A tyrosine stands on one helix of the DUF7007 domain-containing protein from Rhizobium, in a region that also includes methionines, a tryptophan and several acidic side chains. This protein is the target for a helical minibinder of 79 residues. Every structure and binding outcome below is a computational estimate, and none has been measured.

The target sequence is: MAVIYADGIVFHMTSGHGGLHLSADRNTKVHPLLRKDTPWYEEDCEWTIVAVTFPDLFTAYERSMAEKTVRNIWPYAWEMIHGCVLAEGESWAKDRRAFD

The binder starts as: GYAEQARRIAAEVDDERAREVIEALGRVADGEEVSEARMRELLRLVKALSESQAERVHAALERHGAGGLFLLFNYFLRQ

Here is the predicted structure of the unmutated complex.
Amino acid sequence: MAVIYADGIVFHMTSGHGGLHLSADRNTKVHPLLRKDTPWYEEDCEWTIVAVTFPDLFTAYERSMAEKTVRNIWPYAWEMIHGCVLAEGESWAKDRRAFD
Amino acid sequence: GYAEQARRIAAEVDDERAREVIEALGRVADGEEVSEARMRELLRLVKALSESQAERVHAALERHGAGGLFLLFNYFLRQ
């Protein structure tokens, strides 16, 4: 099953697996530190990269969750993009790396 | 697949209309042949939700990590 989410963004759903496929034009708009090597952004957490890149295509609820998810999973990219330093407790991945 | 995931999530939602929408999303997501009539019916169900019911659907799908159903739900909300 596939639905056109927007021009150049198609949501594909297959038996137990789904993701957003971005056209080349859309993918070049994703920040280099978050951009995948493929056009595919998986439905579990990678869709949040698409949501922070194209917020107008998502609800306010989705945007809020996406920002939190990107901060938690890709803290370095978040810090470079926003010019900040995440504190202890603000990012799962950063907190984990700080201990080993 | 998606229909089983949807049924598990719906079982934990204390709102009949929200449960109906979640289960319908799962059936559509698992269906190999999705008719125009079924898509229109799902759209009608989604559009009939109050804001508080839609928030319950969002929360339930998020709590269970149901990213695919979550994205499909938002697709219908925007139609």
């Amino acid at each position: 099953m596939a639905v056109i989410y927007a021009d150049g963004i198609v949501f594909h759903m297959t038996s137990g697996h789904g993701g957003l496929h971005l056209s080349a034009d859309r993918n070049t708009k994703v920040h280099p530190l978050l951009r995948k090597d493929t056009p595919w952004y998986e439905e579990d957490c990678e869709w949040t990269i698409v949501a922070v890149t194209f917020p107008d295509l998502f609800t306010a609820y989705e945007r809020s969750m996406a920002e939190k998810t990107v901060r938690n999973i890709w803290p370095y990219a978040w810090e470079m993009i926003h010019g900040c330093v995440l504190a202890e407790g603000e990012s799962w991945a950063k907190d984990r790396r700080a201990f080993d | 697949g998606y229909a089983e995931q949807a049924r598990r999530i719906a079982a934990e939602v204390d709102d009949e209309r929200a449960r109906e929408v979640i289960e319908a999303l799962g059936r559509v997501a698992d269906g190999e042949e999705v008719s125009e009539a079924r898509m229109r019916e799902l759209l009608r169900l989604v559009k009939a939700l109050s804001e508080s019911q839609a928030e319950r659907v969002h929360a339930a799908l998020e709590r269970h990590g149901a990213g695919g159903l979550f994205l499909l739900f938002n697709y219908f909300l925007r139609q």

Each trial makes one or more swaps in the running best, which is initially the starting design. That design has no reliably modelled position on the target, so its residues cannot be assigned contacts.

The first trial changes the binder from A to V at position 29, F to T at 70, L to R at 72 and R to K at 78. With these swaps in place, predicted affinity falls. The variant also lacks a dependable pose, and no single swap can be blamed.

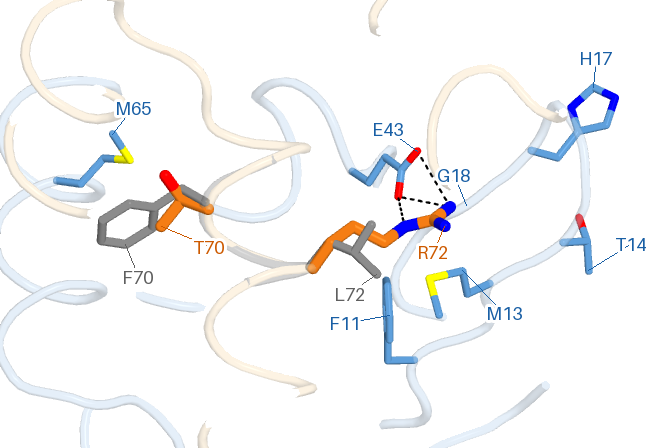
Positions 72 (L to R) and 70 (F to T), with the old binder laid onto the new pose, old side chains gray, new ones orange, and target residues including F11, M13 and M65 blue. In every panel, a dashed line is a polar contact in that particular model; the text counts only contacts that most of the models share.

Trial 2 swaps Y to L at position 2, in the binder's first helix. Versus the running best, this variant is predicted to be the weaker binder. Leucine gives up an aromatic ring and a hydroxyl, but without a settled pose neither loss can be tied to a contact.

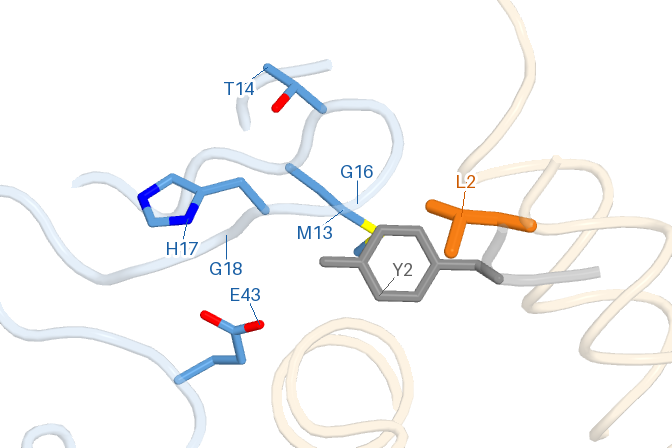
Y to L at position 2, with target M13, H17, G18 and E43.

Trial 3 combines Y to L at position 2 with M to F at 39, Y to L at 75 and R to E at 78. When these swaps are made, modelled binding goes down. The pose stays uncertain, and since the swap at position 2 is unfavorable alone, little can be said of the others.

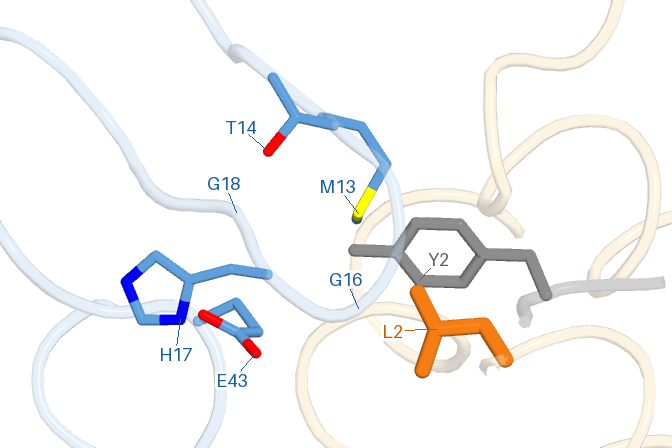
Y to L at position 2 in the combined variant, with target M13, G16 and E43.

Trial 4 swaps G to A at position 67, in the binder's fifth helix. Under this swap, predicted binding is essentially unaffected. Alanine generally suits a helix better than glycine, but no definite pose emerges and the swap is not kept.

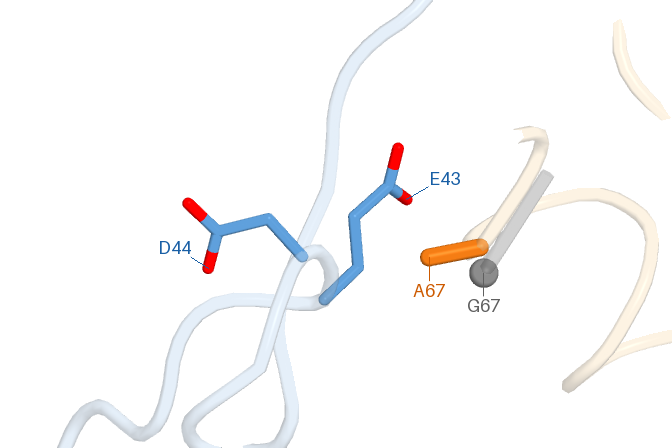
G to A at position 67, with target E43 and D44.

Trial 5 brings H to F at position 58, L to E at 71, N to R at 74 and R to L at 78. What happens to computed binding is that it goes down. The placement remains unresolved, so there are no contacts to explain the decline.

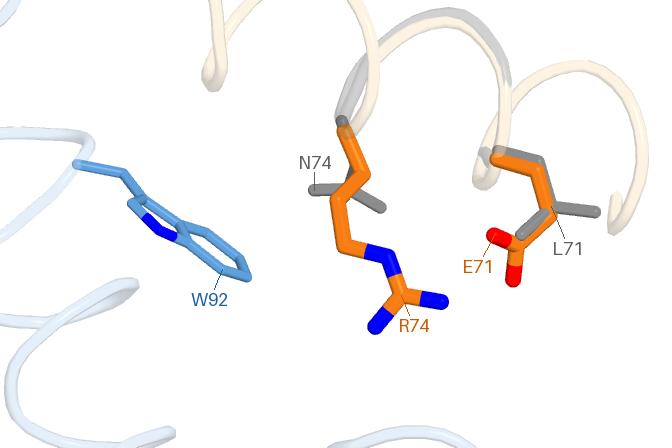
L to E at position 71 and N to R at 74, with the old binder laid onto the new pose and target W92 drawn.

Trial 6 swaps H to W at position 58, in the binder's fourth helix. For this variant, predicted affinity holds roughly steady. The tryptophan does rest against target Y61, but that contact brings no clear advantage, and the starting design remains the running best.

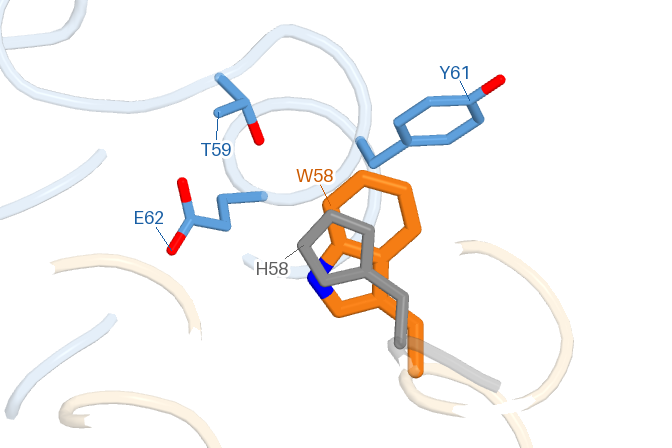
H to W at position 58, with target T59, Y61 and E62.

Trial 7 swaps L to Q at position 71, in the fifth helix. With glutamine in the binder, expected affinity falls. The position may prefer a hydrophobic side chain, as trial 5 also hints, although neither variant has a trustworthy pose to show why.

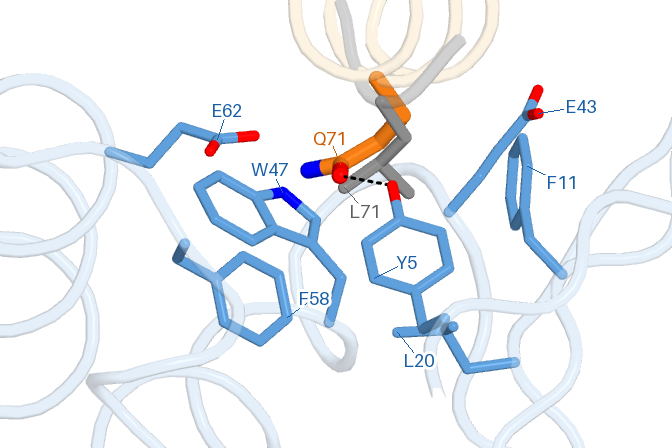
L to Q at position 71, with target Y5, F11, W47 and F58.

Trial 8 swaps G to Y at position 68 of the same helix. Against the running best, the variant is probably the weaker binder in the model. A large ring could be hard to fit where there was no side chain, but the uncertain pose leaves that a guess.

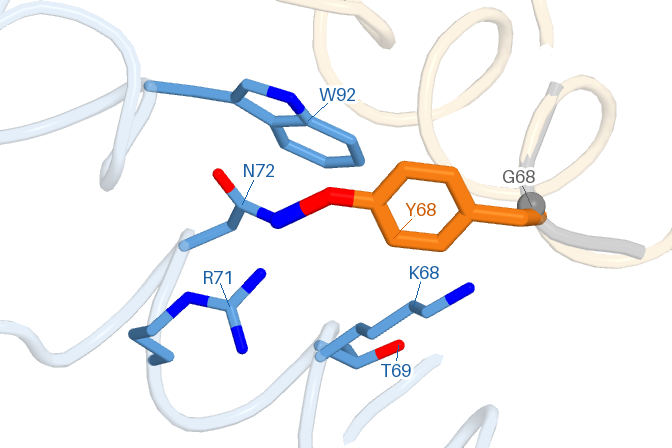
G to Y at position 68, with the old binder laid onto the new pose and target K68, R71 and W92 drawn.

Trial 9 swaps Y to I at position 75, further along that helix. If this swap is made, predicted binding goes down. Isoleucine lacks the flat ring and is branched close to the backbone, but again no firm interface is available to explain the result.

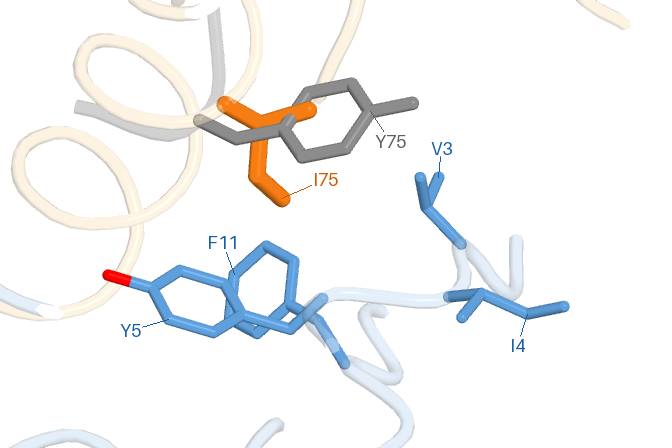
Y to I at position 75, with target V3, I4, Y5 and F11.

Trial 10 swaps H to N at position 58, where the histidine has no assignable partner. Under this swap, predicted binding is far better, and the variant becomes the running best. The binder now has a defined pose, with its N58 lying against target Y61. Tryptophan reaches the same tyrosine without benefit, so contact alone is not the explanation. A compact, polar amide may fit beside the ring in a way that lets the rest of the binder settle.

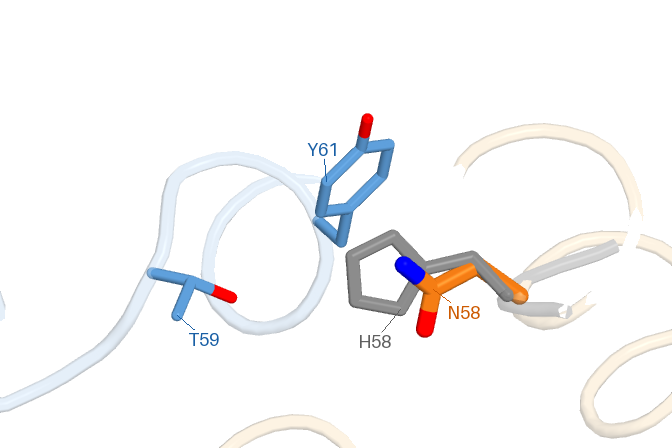
H to N at position 58, with target T59 and Y61.

Trial 11 swaps E to S at position 51, a fourth-helix residue that only grazes target Y61. Computed binding stays about where it was, and the swap is not kept. Serine grazes Y61 too. Elsewhere, binder R78 gains contact with target T59, while binder Y2 loses its hydrogen bonds to the backbone of target H17 and G18. Position 51 appears peripheral.

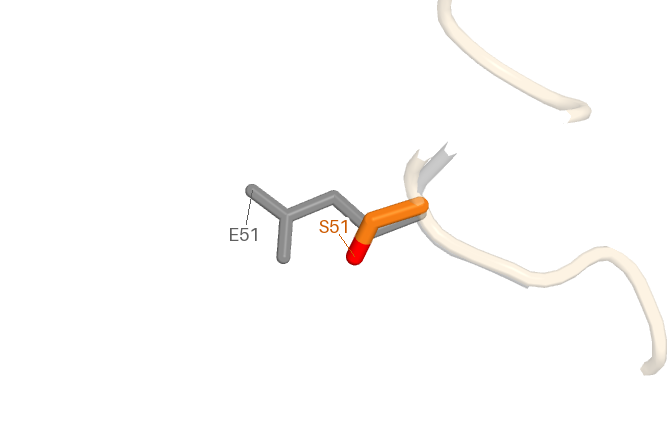
E to S at position 51, with no target residue close enough to be drawn.

Trial 12 makes Y to L at position 2, E to M at 62, L to A at 72 and R to I at 78. Binder Y2 lies against target M13, G16 and E43 and hydrogen bonds to E43 and the backbone of H17 and G18. Binder E62 touches target M65, L72 touches target M13, and R78 rests on target L57 and hydrogen bonds to its backbone. For this variant, predicted affinity declines sharply.

The new L2 keeps only M13, M62 just brushes target Y61 and M65, A72 just brushes target M1 and F11, and I78 moves onto target F58 and T59. Binder Y75 gains a hydrogen bond to the backbone of target I4, but packing elsewhere on M1, Y61 and M65 is lost. Removing hydrogen-bonding side chains while shrinking a hydrophobic one plausibly causes the drop, though the shares cannot be separated.

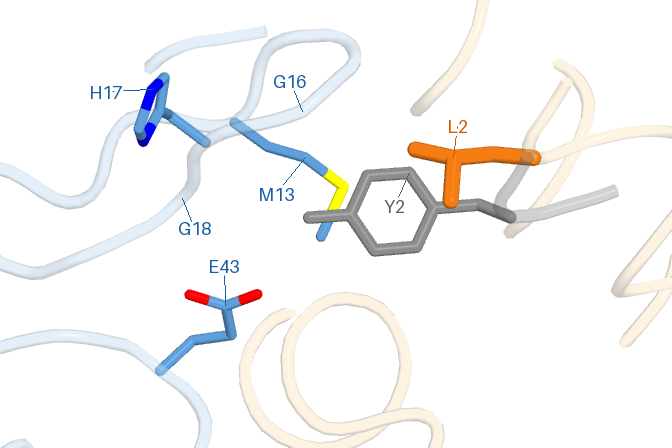
Y to L at position 2, with target M13, G16, H17, G18 and E43.

Trial 13 swaps L to E at position 69, where the leucine makes only glancing contact with target M13. With glutamate in the binder, modelled affinity falls steeply. The new side chain finds no lasting partner and the pose shifts, costing binder L72 its contact with M13 and binder Y2 its hydrogen bond to target G18. The leucine may support the binder's own packing, which a charge would disturb.

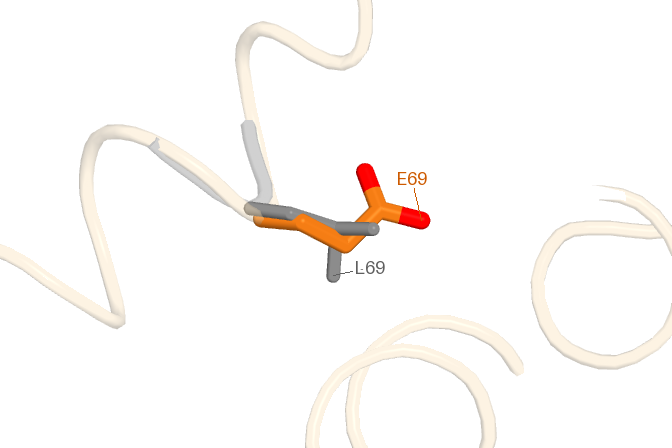
L to E at position 69, with no target residue close enough to be drawn.

Trial 14 swaps N to A at position 58, where asparagine sits against target Y61. Versus the running best, this variant is predicted to be a much weaker binder, and it loses the defined pose. Being smaller than histidine is evidently not enough, which suggests that the amide's shape or polarity matters.

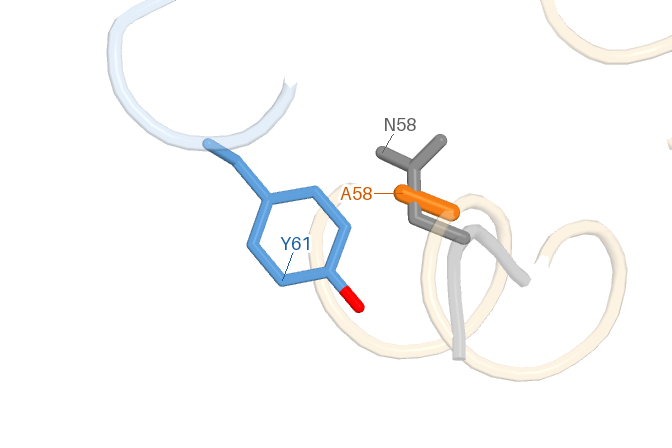
N to A at position 58, with target Y61.

Trial 15 swaps F to L at position 70, whose ring touches target W47, Y61, E62 and M65. When this swap is made, predicted binding goes up, giving a new running best. Leucine retains only W47 and M65, and binder L71 and L77 lose contact with target E43 and Y61 respectively. However, binder E62 now packs against and hydrogen bonds to Y61, and binder R78 reaches target F58. The smaller hydrophobic side chain may leave room for its neighbors to fit better.

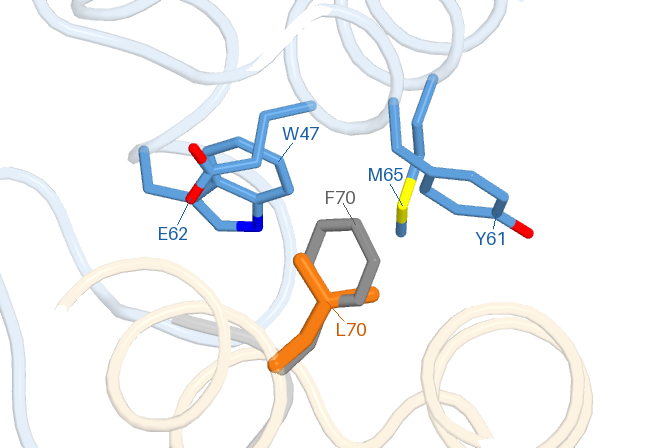
F to L at position 70, with target W47, Y61, E62 and M65.

Trial 16 makes A to K at position 29, N to A at 58, Y to A at 75 and R to F at 78. On the target, A29 touches M13, N58 touches Y61, and Y75 covers V3 and Y5, while R78 lies along L57, F58 and T59 and hydrogen bonds to the L57 backbone. Under these swaps, computed binding is far worse, and no reliable pose survives. Alanine at 58 had this effect alone in trial 14, so the other swaps cannot be judged individually.

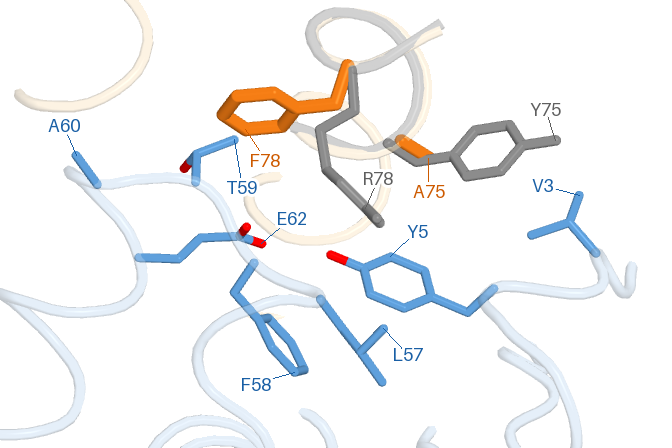
R to F at position 78 and Y to A at 75, with the variant laid onto the earlier pose and target V3, Y5, L57, F58 and T59 drawn.

Trial 17 makes E to R at position 23, G to L at 31, A to R at 59 and G to A at 67. Binder E23 has no consistent partner, the loop residue G31 skims target M1, A59 hydrogen bonds through its backbone to target Y61, and G67 skims target E43 and W47. Predicted binding goes up, and all these swaps enter the running best.

Binder L31 forms a backbone-to-backbone hydrogen bond with M1, and R59 keeps the bond to Y61 while adding packing against it. R23 still has no partner, and A67 adds only a light touch on target D44. Binder E62 loses a salt bridge to target K68, and binder L70 leaves W47. The closer contacts at M1 and Y61 are plausible sources of the gain, but no swap is isolated in this background.

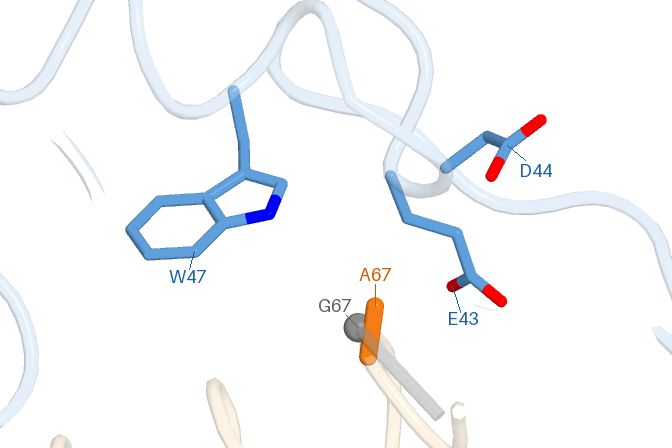
G to A at position 67, with target E43, D44 and W47.

Trial 18 makes M to E at position 39, N to L at 58, A to F at 67 and N to Y at 74. Binder M39 rests on target M1, N58 rests on Y61, A67 lightly touches E43, D44 and W47, and N74 hydrogen bonds to target T59 while touching T59 and target E62. For this variant, expected affinity declines greatly, and the pose becomes uncertain. Losing both amides, placing a charge by M1 and adding bulk at 67 could each contribute.

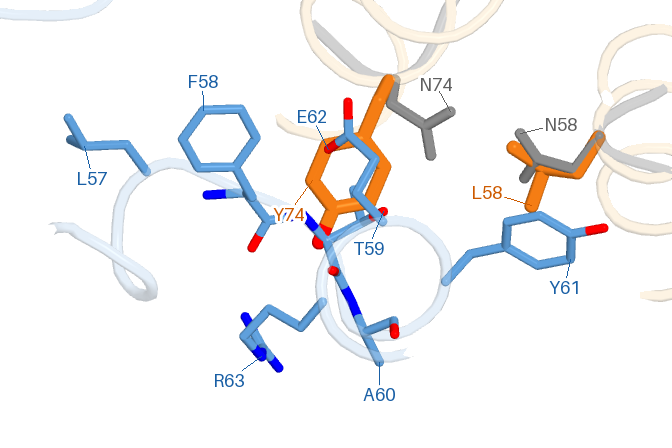
N to Y at position 74 and N to L at 58, with the variant laid onto the earlier pose and target T59, Y61 and E62 drawn.

The best design overall comes from trial 17 and carries N58, L70, R23, L31, R59 and A67. It has a confidently modelled interface and is predicted to bind far better than the start.

Its sequence is: GYAEQARRIAAEVDDERAREVIRALGRVADLEEVSEARMRELLRLVKALSESQAERVNRALERHGAAGLLLLFNYFLRQ

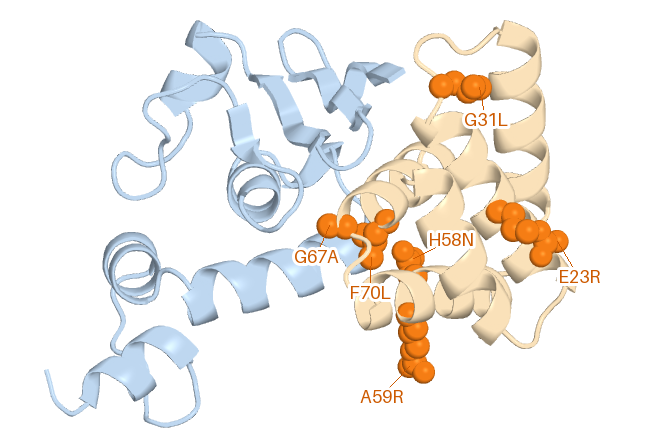
The whole final complex, with the target pale blue, the binder pale orange and side chains that differ from the start as orange spheres.

The predictions favor a binder that surrounds target Y61, with asparagine at position 58, accompanied by R59 and a hydrogen-bonding E62. The asparagine has the clearest support, since histidine, tryptophan and alanine all fare much less well there. Beside target M65, they favor leucine over phenylalanine at position 70.

The rest of the modelled interface is largely hydrophobic. Binder L71 sits among target F11, W47 and F58, Y75 covers target V3 and Y5, and V28, A29, V34, M39 and L72 between them cover target M1 and M13. Hydrogen bonds run from binder Y2 to target E43, from N74 to T59, from R78 to the L57 backbone and from the L31 backbone to M1, though most of these are not tested singly. The predictions argue against replacing N58, putting a charge at 69 or a polar side chain at 71, placing a bulky ring at 68, or trading the tyrosines at 2 and 75 for aliphatic residues.